# An antibody Fv against a putative bacterial two-component response regulator

Target sequence: MPAKVLIVDDEANIVISLEFLMQQAGYEVAIARNGEEALEQIENFRPDLILLDVMLPGVNGFDILQRVRQHASLHELPVIMLTAKGREVEVTKGLALGANAYITKPFSTRNLLEEVRRQLDACRQMDADKKHETLTD

Starting Fv: VH: QVQLQESGPGLVAPSQSLSITCTVSGFSLTNAHINWVRQPPGKGLEWLGMIYHMGITAYNSALKSRLSISKDNSKSQVFLKMNSLHTDDTARYYCARRRPTKTGYWGQGTTLTVSS VL: DIVLTQSPASLSASVGETVTITCRASGNIRQYLAWYQQKQGKSPQLLVYYASNLEDGVPSRFSGSGSGTQYSLKINSLQPDDFGSYYCQHLYEYPTTFGGGTKLEIK

Predicted structure:
């Protein structure tokens, strides 16, 4: 089953680029252009990873991150922030709130694909570790 | 099994520098975030800083000018370095794996004594 | 920096009692709060994360609650094994500071 990536960003050119890159990498993709759509897609699409722009209209990206971390079953879901240059304060805040990583716009295709793969692989490792701990104890 | 183990010099003179190594096993540093926390004798816990898998660091505001955290993914090691030591830096030093909302795996800690 | 004020600093209680430890934050931490237990000479152990989620393997007599700036850890039906120190930590922004601790002594 291909991994499912949710893209949360309201900038059309960014969304087109990200969707193309994720589909070419073999991922199933859904798009949300605002916070309300993002919350809906988290429940309906059930992504394996979120690419999240924190500067969204309506519900801001930090609120979406908090909602994911509050979720009973999805609180460990990988979230990669999409951020502009010079936003170090927002990057630090997002990482403290539980974002797994960040990608600076404009992004390198290679760096983006490597970070997405790394986060999906880390999620598989955490699931394996959790199953092993349960069985050994 | 996930394990973290700290190792350091034990005893260091004031004004010298400290290097403590956290060696991890059961997971890869390429997809993990590591915190450093210390505890002076008989006192509470103090967060020192962390390093993310991608190499970004964050530090305790009061100690930032003296702290450096780095890692070597191939050796499964994270390094805490602190310069200009004072006797107040005497403490047990822990490394711990952070997950998005929690820090569930801790090393046993290593004691540093700063004394002339 | 966000400061966490834990109270009481120490507490004595008998087996079977219910105790509550509080943690007050100097700013809204939006439930990004963890509780730890630390036995003498041991590493801290996570009890509760995100204010109210119980870590796997922690007995259900432990519970966390709170929001905004006010948080609590409650231990129902205190057992001898609950003796030790308890710390809160916020994970809302860096630095992710700890409370001053609460020493729980069994009478």

The site spanned three helical stretches of the target and the loops and strands between them. The light chain (LC) faced a polar patch at D63, Q66 and Q70, while the heavy chain (HC) reached E115, R118 and M126. Both chains met over the largely hydrophobic run of L95, A96 and L97.

Nothing here was measured: structures and binding effects alike came from a prediction model. Numbering is sequential along each chain, and residues without an HC or LC label are the target's. Each variant was built on, and compared with, the baseline, the best design up to that point.

## The polar flanks

The first mutation was HC H53->Y, in CDR-H2, where the histidine hydrogen-bonded to E115 and lay against R118. The predicted hold on the target was looser. The model could not place this variant with confidence, so there were no new contacts to read, though the larger ring may have fitted poorly.

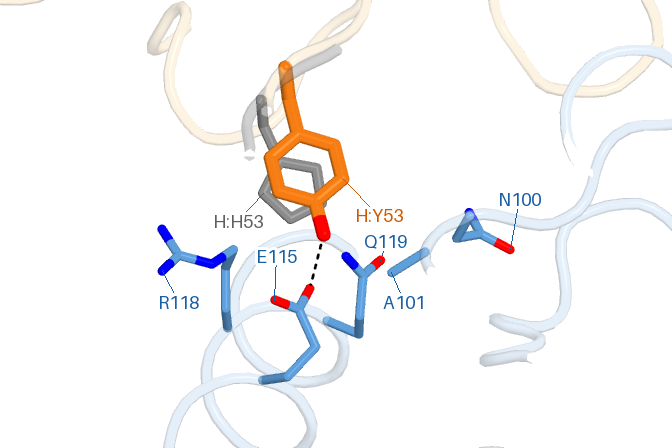
HC H53->Y near target E115 and R118, with the old side chain gray, the new one orange and target residues blue. These views use one predicted model apiece and draw its polar contacts as dashes; a bond that most other predictions lack is treated as absent in the text.

LC Y50->D replaced a CDR-L2 tyrosine that rested on Q70 and hydrogen-bonded to it. In terms of predicted binding, this was a step backward. Again no reliable pose emerged; one possibility is that a carboxylate was costly to bury here.

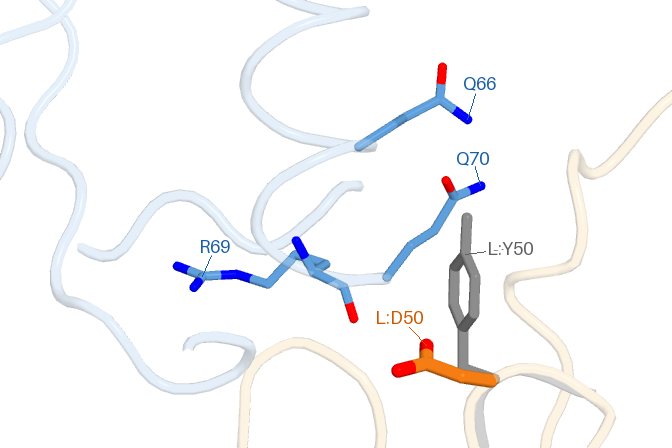
LC Y50->D, overlaid on the earlier design's pose, with target Q66, R69 and Q70.

## Around the L95 helix

HC H33->Q changed a CDR-H1 histidine that only grazed N100. With it, binding was predicted to strengthen greatly, and the variant became the baseline. The glutamine itself made no persistent contact. Elsewhere, HC N31 traded packing on A122 for a hydrogen bond to Q119, HC I56 reached V91, and HC Y52 lost its bond to the L95 backbone. These shifts do not readily explain so large a gain.

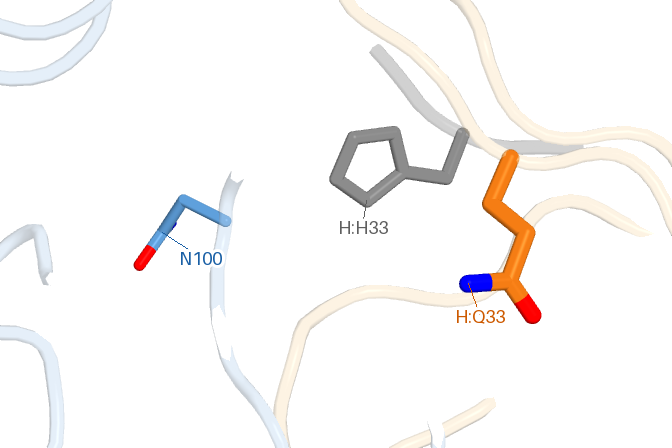
HC H33->Q beside target N100.

Next came HC I56->M, at a CDR-H2 residue lying on V91, L95 and Y102. The modelled grip was neither tighter nor looser, and isoleucine stayed. Methionine covered V91 and L95 but not Y102, while LC Y94 picked up L95. Either greasy side chain apparently suited this hydrophobic patch.

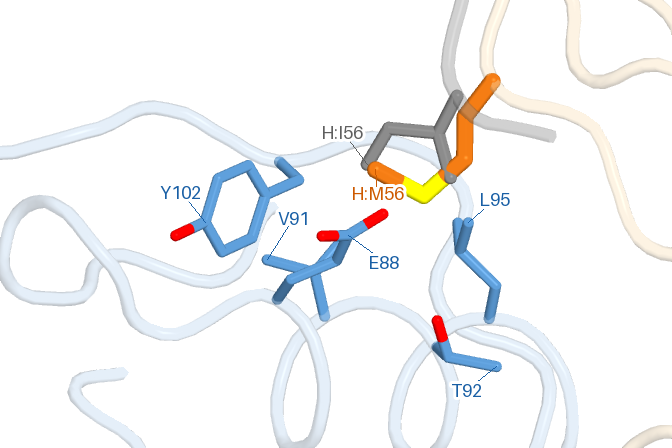
HC I56->M among target V91, L95 and Y102.

The following variant combined HC P100->T + LC Q31->E + LC Y94->D. The CDR-H3 proline sat on G98, the CDR-L1 glutamine brushed Q70, and the CDR-L3 tyrosine covered T92 and A96. Predicted binding fell far below the baseline. HC T100 packed on R69 and hydrogen-bonded to E76, but LC E31 only skimmed Q66 and LC D94 scarcely reached T92 and A96. Putting a charge where a ring had covered that helix was a plausible cost, though this variant could not apportion blame.

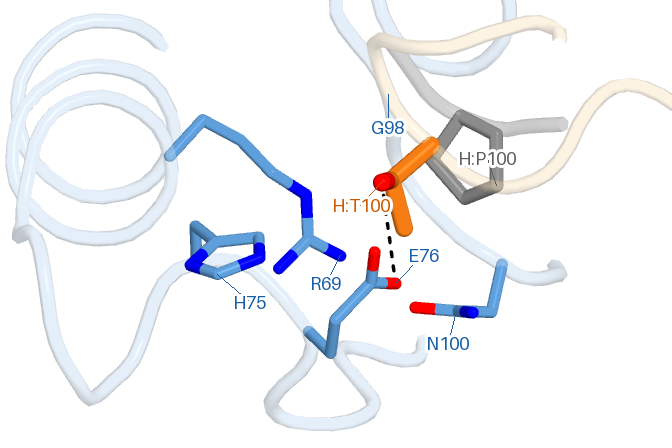
HC P100->T with target R69, E76 and G98.

HC Y52->L replaced a CDR-H2 tyrosine that packed on L95, N100 and A101 and hydrogen-bonded to the backbone from A99 to A101. The association was expected to weaken sharply. Leucine retained only the L95 contact, presumably because it has neither the reach of the ring nor a hydroxyl to offer the main chain.

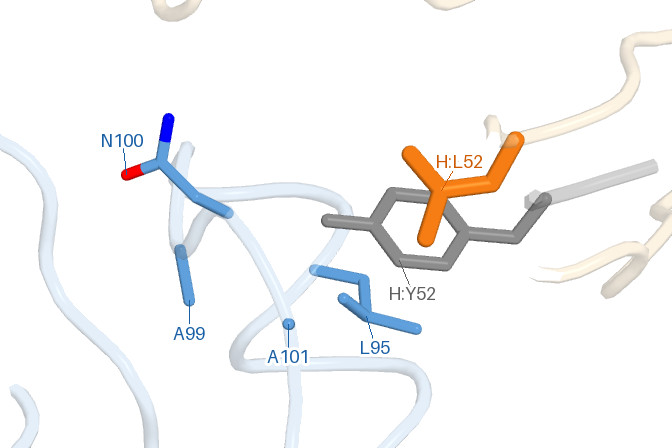
HC Y52->L with target L95, A99, N100 and A101.

LC Y92->M altered a CDR-L3 ring that lay against L97. The computed hold loosened. Methionine made only glancing contact with K93, A96 and L97, suggesting that a flexible chain covered this surface less well than a broad, flat ring.

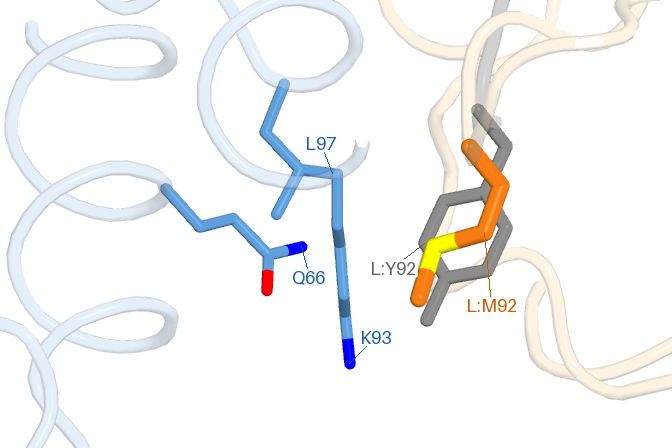
LC Y92->M near target K93 and L97.

## CDR-H3 and the surface around R69

HC P100->T was then made alone, replacing the proline on G98. In predicted binding it was a large improvement, and it was carried forward. Threonine again packed on R69 and hydrogen-bonded to E76, and HC Q33 now lay against L95 and bonded to its backbone. A hydroxyl suits this charged surface, and removing proline may also have let the loop settle. The earlier triple variant's loss therefore probably came from one or both LC mutations.

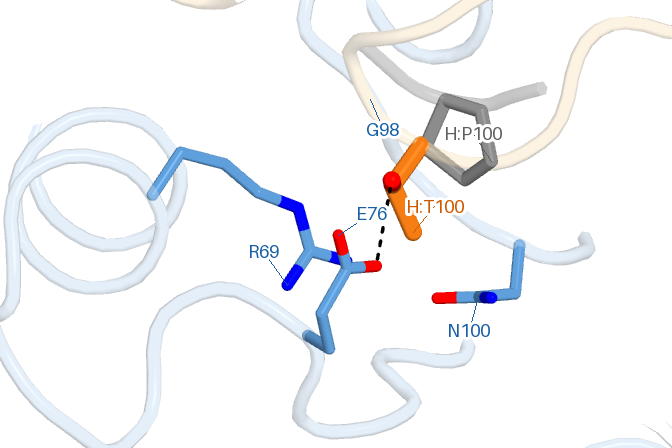
HC P100->T among target R69, E76, G98 and N100.

LC Y50->T revisited the CDR-L2 tyrosine, now lying on R69 and Q70. Affinity was predicted to remain about the same, so the baseline stood. Threonine hardly met R69, while the LC R30 backbone gained a hydrogen bond to Q70. The ring thus seemed dispensable, and aspartate's charge the likelier trouble earlier, although the baseline had changed in between.

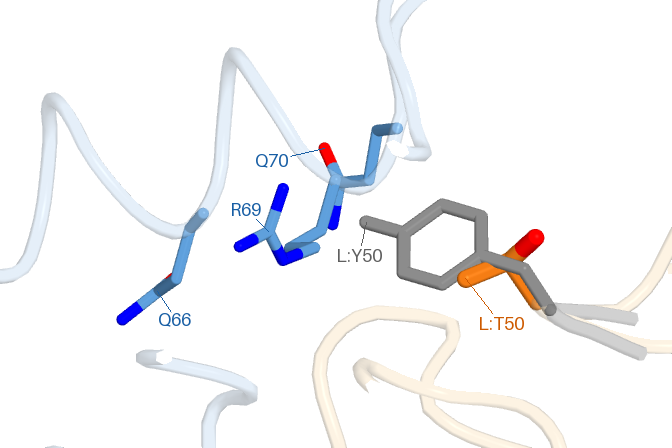
LC Y50->T with target Q66, R69 and Q70.

HC R98->F replaced a CDR-H3 arginine that packed on A96 and hydrogen-bonded to its backbone. The modelled hold was far looser. Phenylalanine only brushed L95 and A96. Carbonyls near the end of a helix are good acceptors for arginine, and a ring without donors probably left that need unmet.

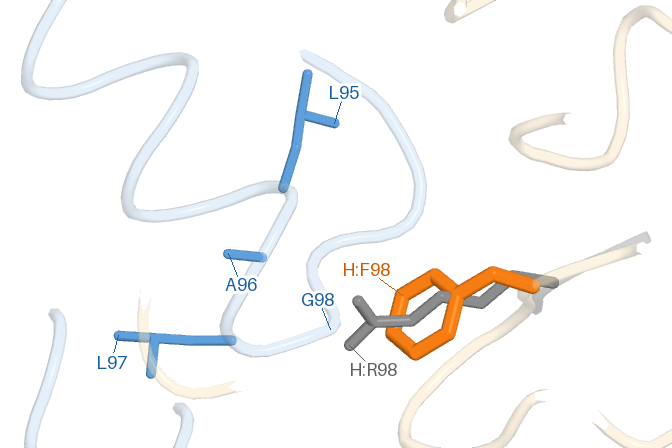
HC R98->F beside target L95, A96, L97 and G98.

## The CDR1 loops and their neighbours

HC T30->D changed a threonine at the fringe of R118. For predicted binding it was neither a gain nor a loss, and it was not kept. Aspartate packed on R118 without forming a salt bridge, so the opposite charges seemingly bought little at this edge.

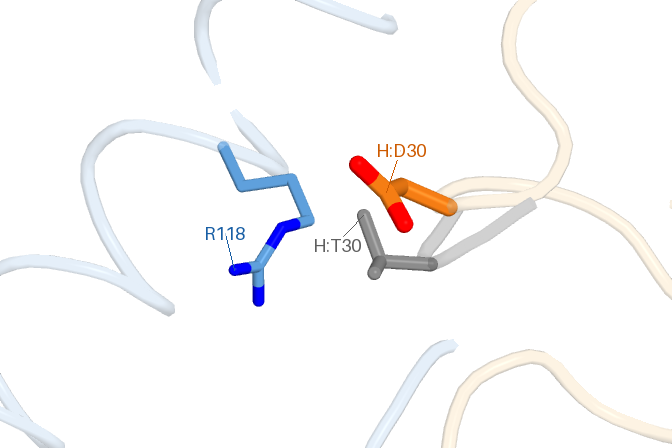
HC T30->D beside target R118.

LC R30->K swapped an arginine that, in this baseline, just grazed Q66. Binding was expected to persist essentially unchanged, and arginine stayed. Lysine grazed Q66 too, as befits a conservative swap. Meanwhile E76 exchanged its hydrogen bond with HC T100 for a salt bridge with HC K102, hinting that either partner would serve.

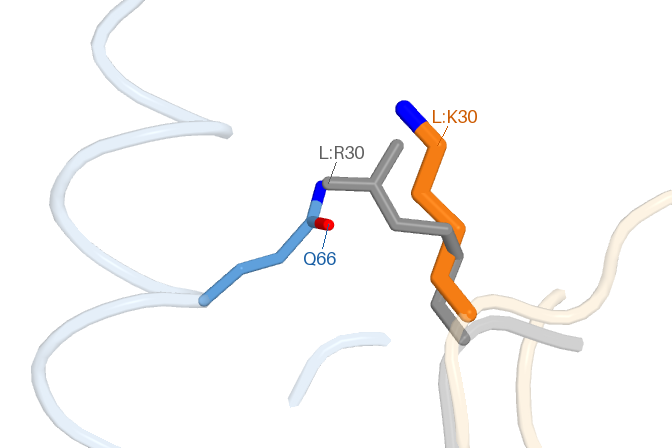
LC R30->K beside target Q66.

In HC M54->H + LC Y32->N + LC Y50->T, the CDR-H2 methionine had no stable contact, LC Y32 packed on Q66 and L97 and bonded to the L97 backbone, and LC Y50 lay on R69 and Q70. The predicted hold was tighter, and all three mutations entered the baseline.

HC H54 hydrogen-bonded to E115, LC T50 packed on Q70, and LC N32 kept only slight contact with Q66 and L97. The LC R30 backbone bonded to Q70, LC N53 bonded to the Q70 backbone, and HC K102 paired with E76. Histidine offers E115 a donor that methionine lacks, and smaller LC side chains may have allowed a closer approach to Q70. No single mutation can take the credit, and LC Y50->T alone had been neutral.

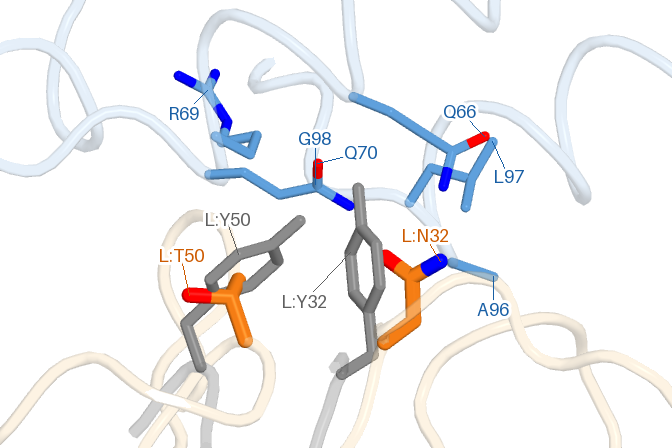
LC Y32->N + LC Y50->T with target Q66, R69, Q70 and L97.

HC N31->L + LC N32->P + LC Y49->I came next. HC N31 lay on R118 and A122, LC N32 skimmed Q66 and L97, and framework residue LC Y49 both packed on H75 and hydrogen-bonded to it. Computed binding was level with the baseline, which was retained. Leucine and proline reproduced their predecessors' contacts, and isoleucine kept the H75 packing without the bond. That bond was perhaps expendable, or offset by a new one between HC R99 and Q119.

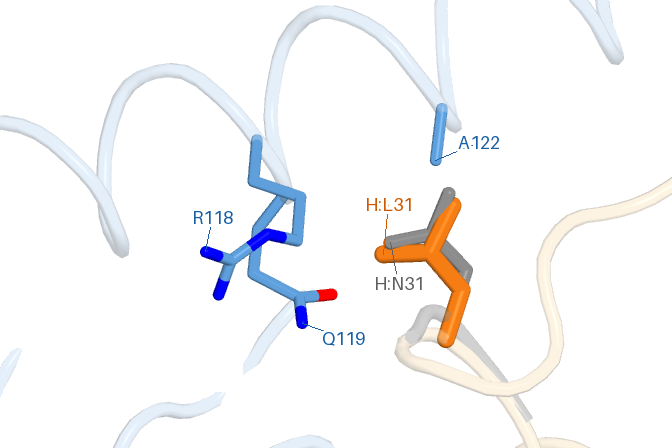
HC N31->L with target R118, Q119 and A122.

## CDR-H3 between E76 and the C-terminal region

HC Y105->H altered a tyrosine that by now had no lasting target contact. The interaction was predicted to stay much as it was, so the mutation was dropped. Histidine brushed E133, and LC D56 formed a salt bridge with K130. Contacts with this charged tail appeared to count for little.

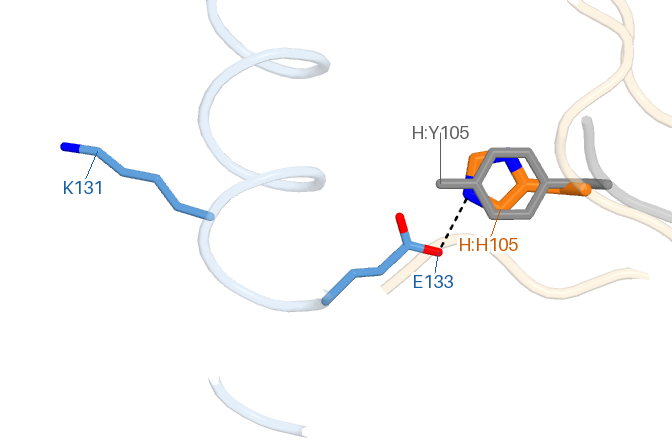
HC Y105->H near target K131 and E133.

HC K102->L replaced the lysine salt-bridged to E76. The modelled hold neither tightened nor loosened, and lysine remained. Leucine simply packed on E76. The ion pair may have been worth little once the cost of shedding water was paid.

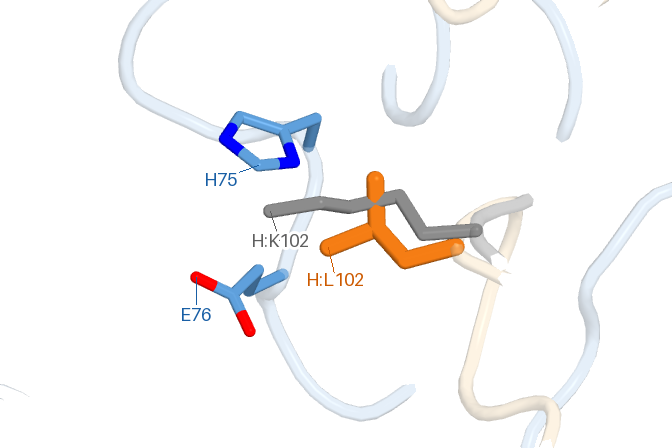
HC K102->L beside target H75 and E76.

In HC H53->G + HC R99->Y + HC T101->V, the histidine now only skirted E115 and R118, the arginine lay on M126, and the threonine lay on R69. Predicted binding neither advanced nor slipped, leaving the baseline in place. Glycine made no stable contact, tyrosine packed on E76 and M126 and hydrogen-bonded to N100, and valine touched R69 and H75. HC Y105 also regained its starting bond to E133. These additions brought no net benefit, though opposing effects could have cancelled.

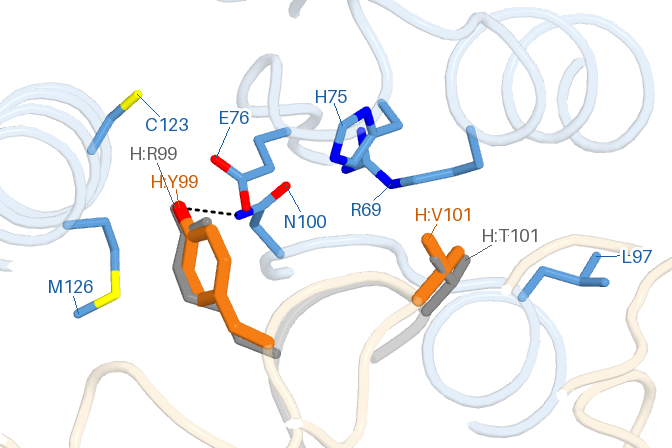
HC R99->Y + HC T101->V with target R69, H75, E76, N100 and M126.

## What the target wants

The best design carried HC H33->Q + HC M54->H + HC P100->T + LC Y32->N + LC Y50->T. It had a confidently modelled interface and was predicted to bind far better than the start.

Its sequence: VH: QVQLQESGPGLVAPSQSLSITCTVSGFSLTNAQINWVRQPPGKGLEWLGMIYHHGITAYNSALKSRLSISKDNSKSQVFLKMNSLHTDDTARYYCARRRTTKTGYWGQGTTLTVSS VL: DIVLTQSPASLSASVGETVTITCRASGNIRQNLAWYQQKQGKSPQLLVYTASNLEDGVPSRFSGSGSGTQYSLKINSLQPDDFGSYYCQHLYEYPTTFGGGTKLEIK

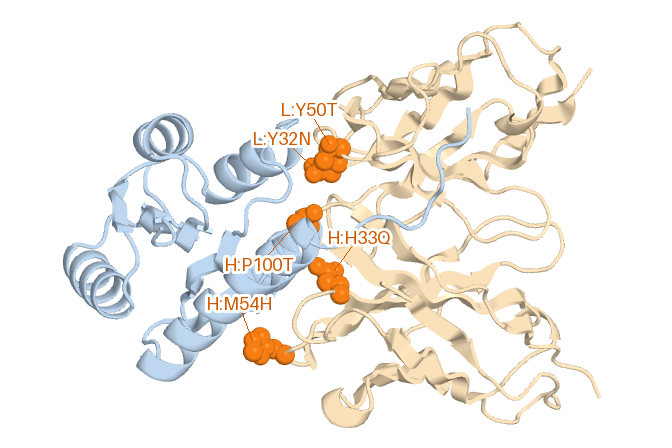
The whole final complex, with the target pale blue, the binder pale orange and side chains that differ from the start shown as orange spheres.

The predictions favored a binder anchored on the stretch from T92 to Y102, covering its side chains while satisfying its backbone. That meant tyrosine at HC 52 against L95, A101 and Y102, arginine at HC 98 for the A96 backbone, and glutamine at HC 33, which ended up bonded to the L95 backbone. It also meant isoleucine or methionine at HC 56, tyrosine at LC 92 and probably tyrosine at LC 94.

On the flanks, the model preferred threonine to proline at HC 100, against R69. As a group, it also favored histidine at HC 54 facing E115 and small, neutral polar residues at LC 32 and LC 50 near Q66 and Q70. Changes at HC 30, HC 102, HC 105 and LC 30 made little predicted difference.

The predictions argued against trading HC Y52 or LC Y92 for an aliphatic side chain, or HC R98 for a nonpolar ring. They also disfavored tyrosine at HC 53, aspartate at LC 50, and acidic residues placed together at LC 31 and LC 94.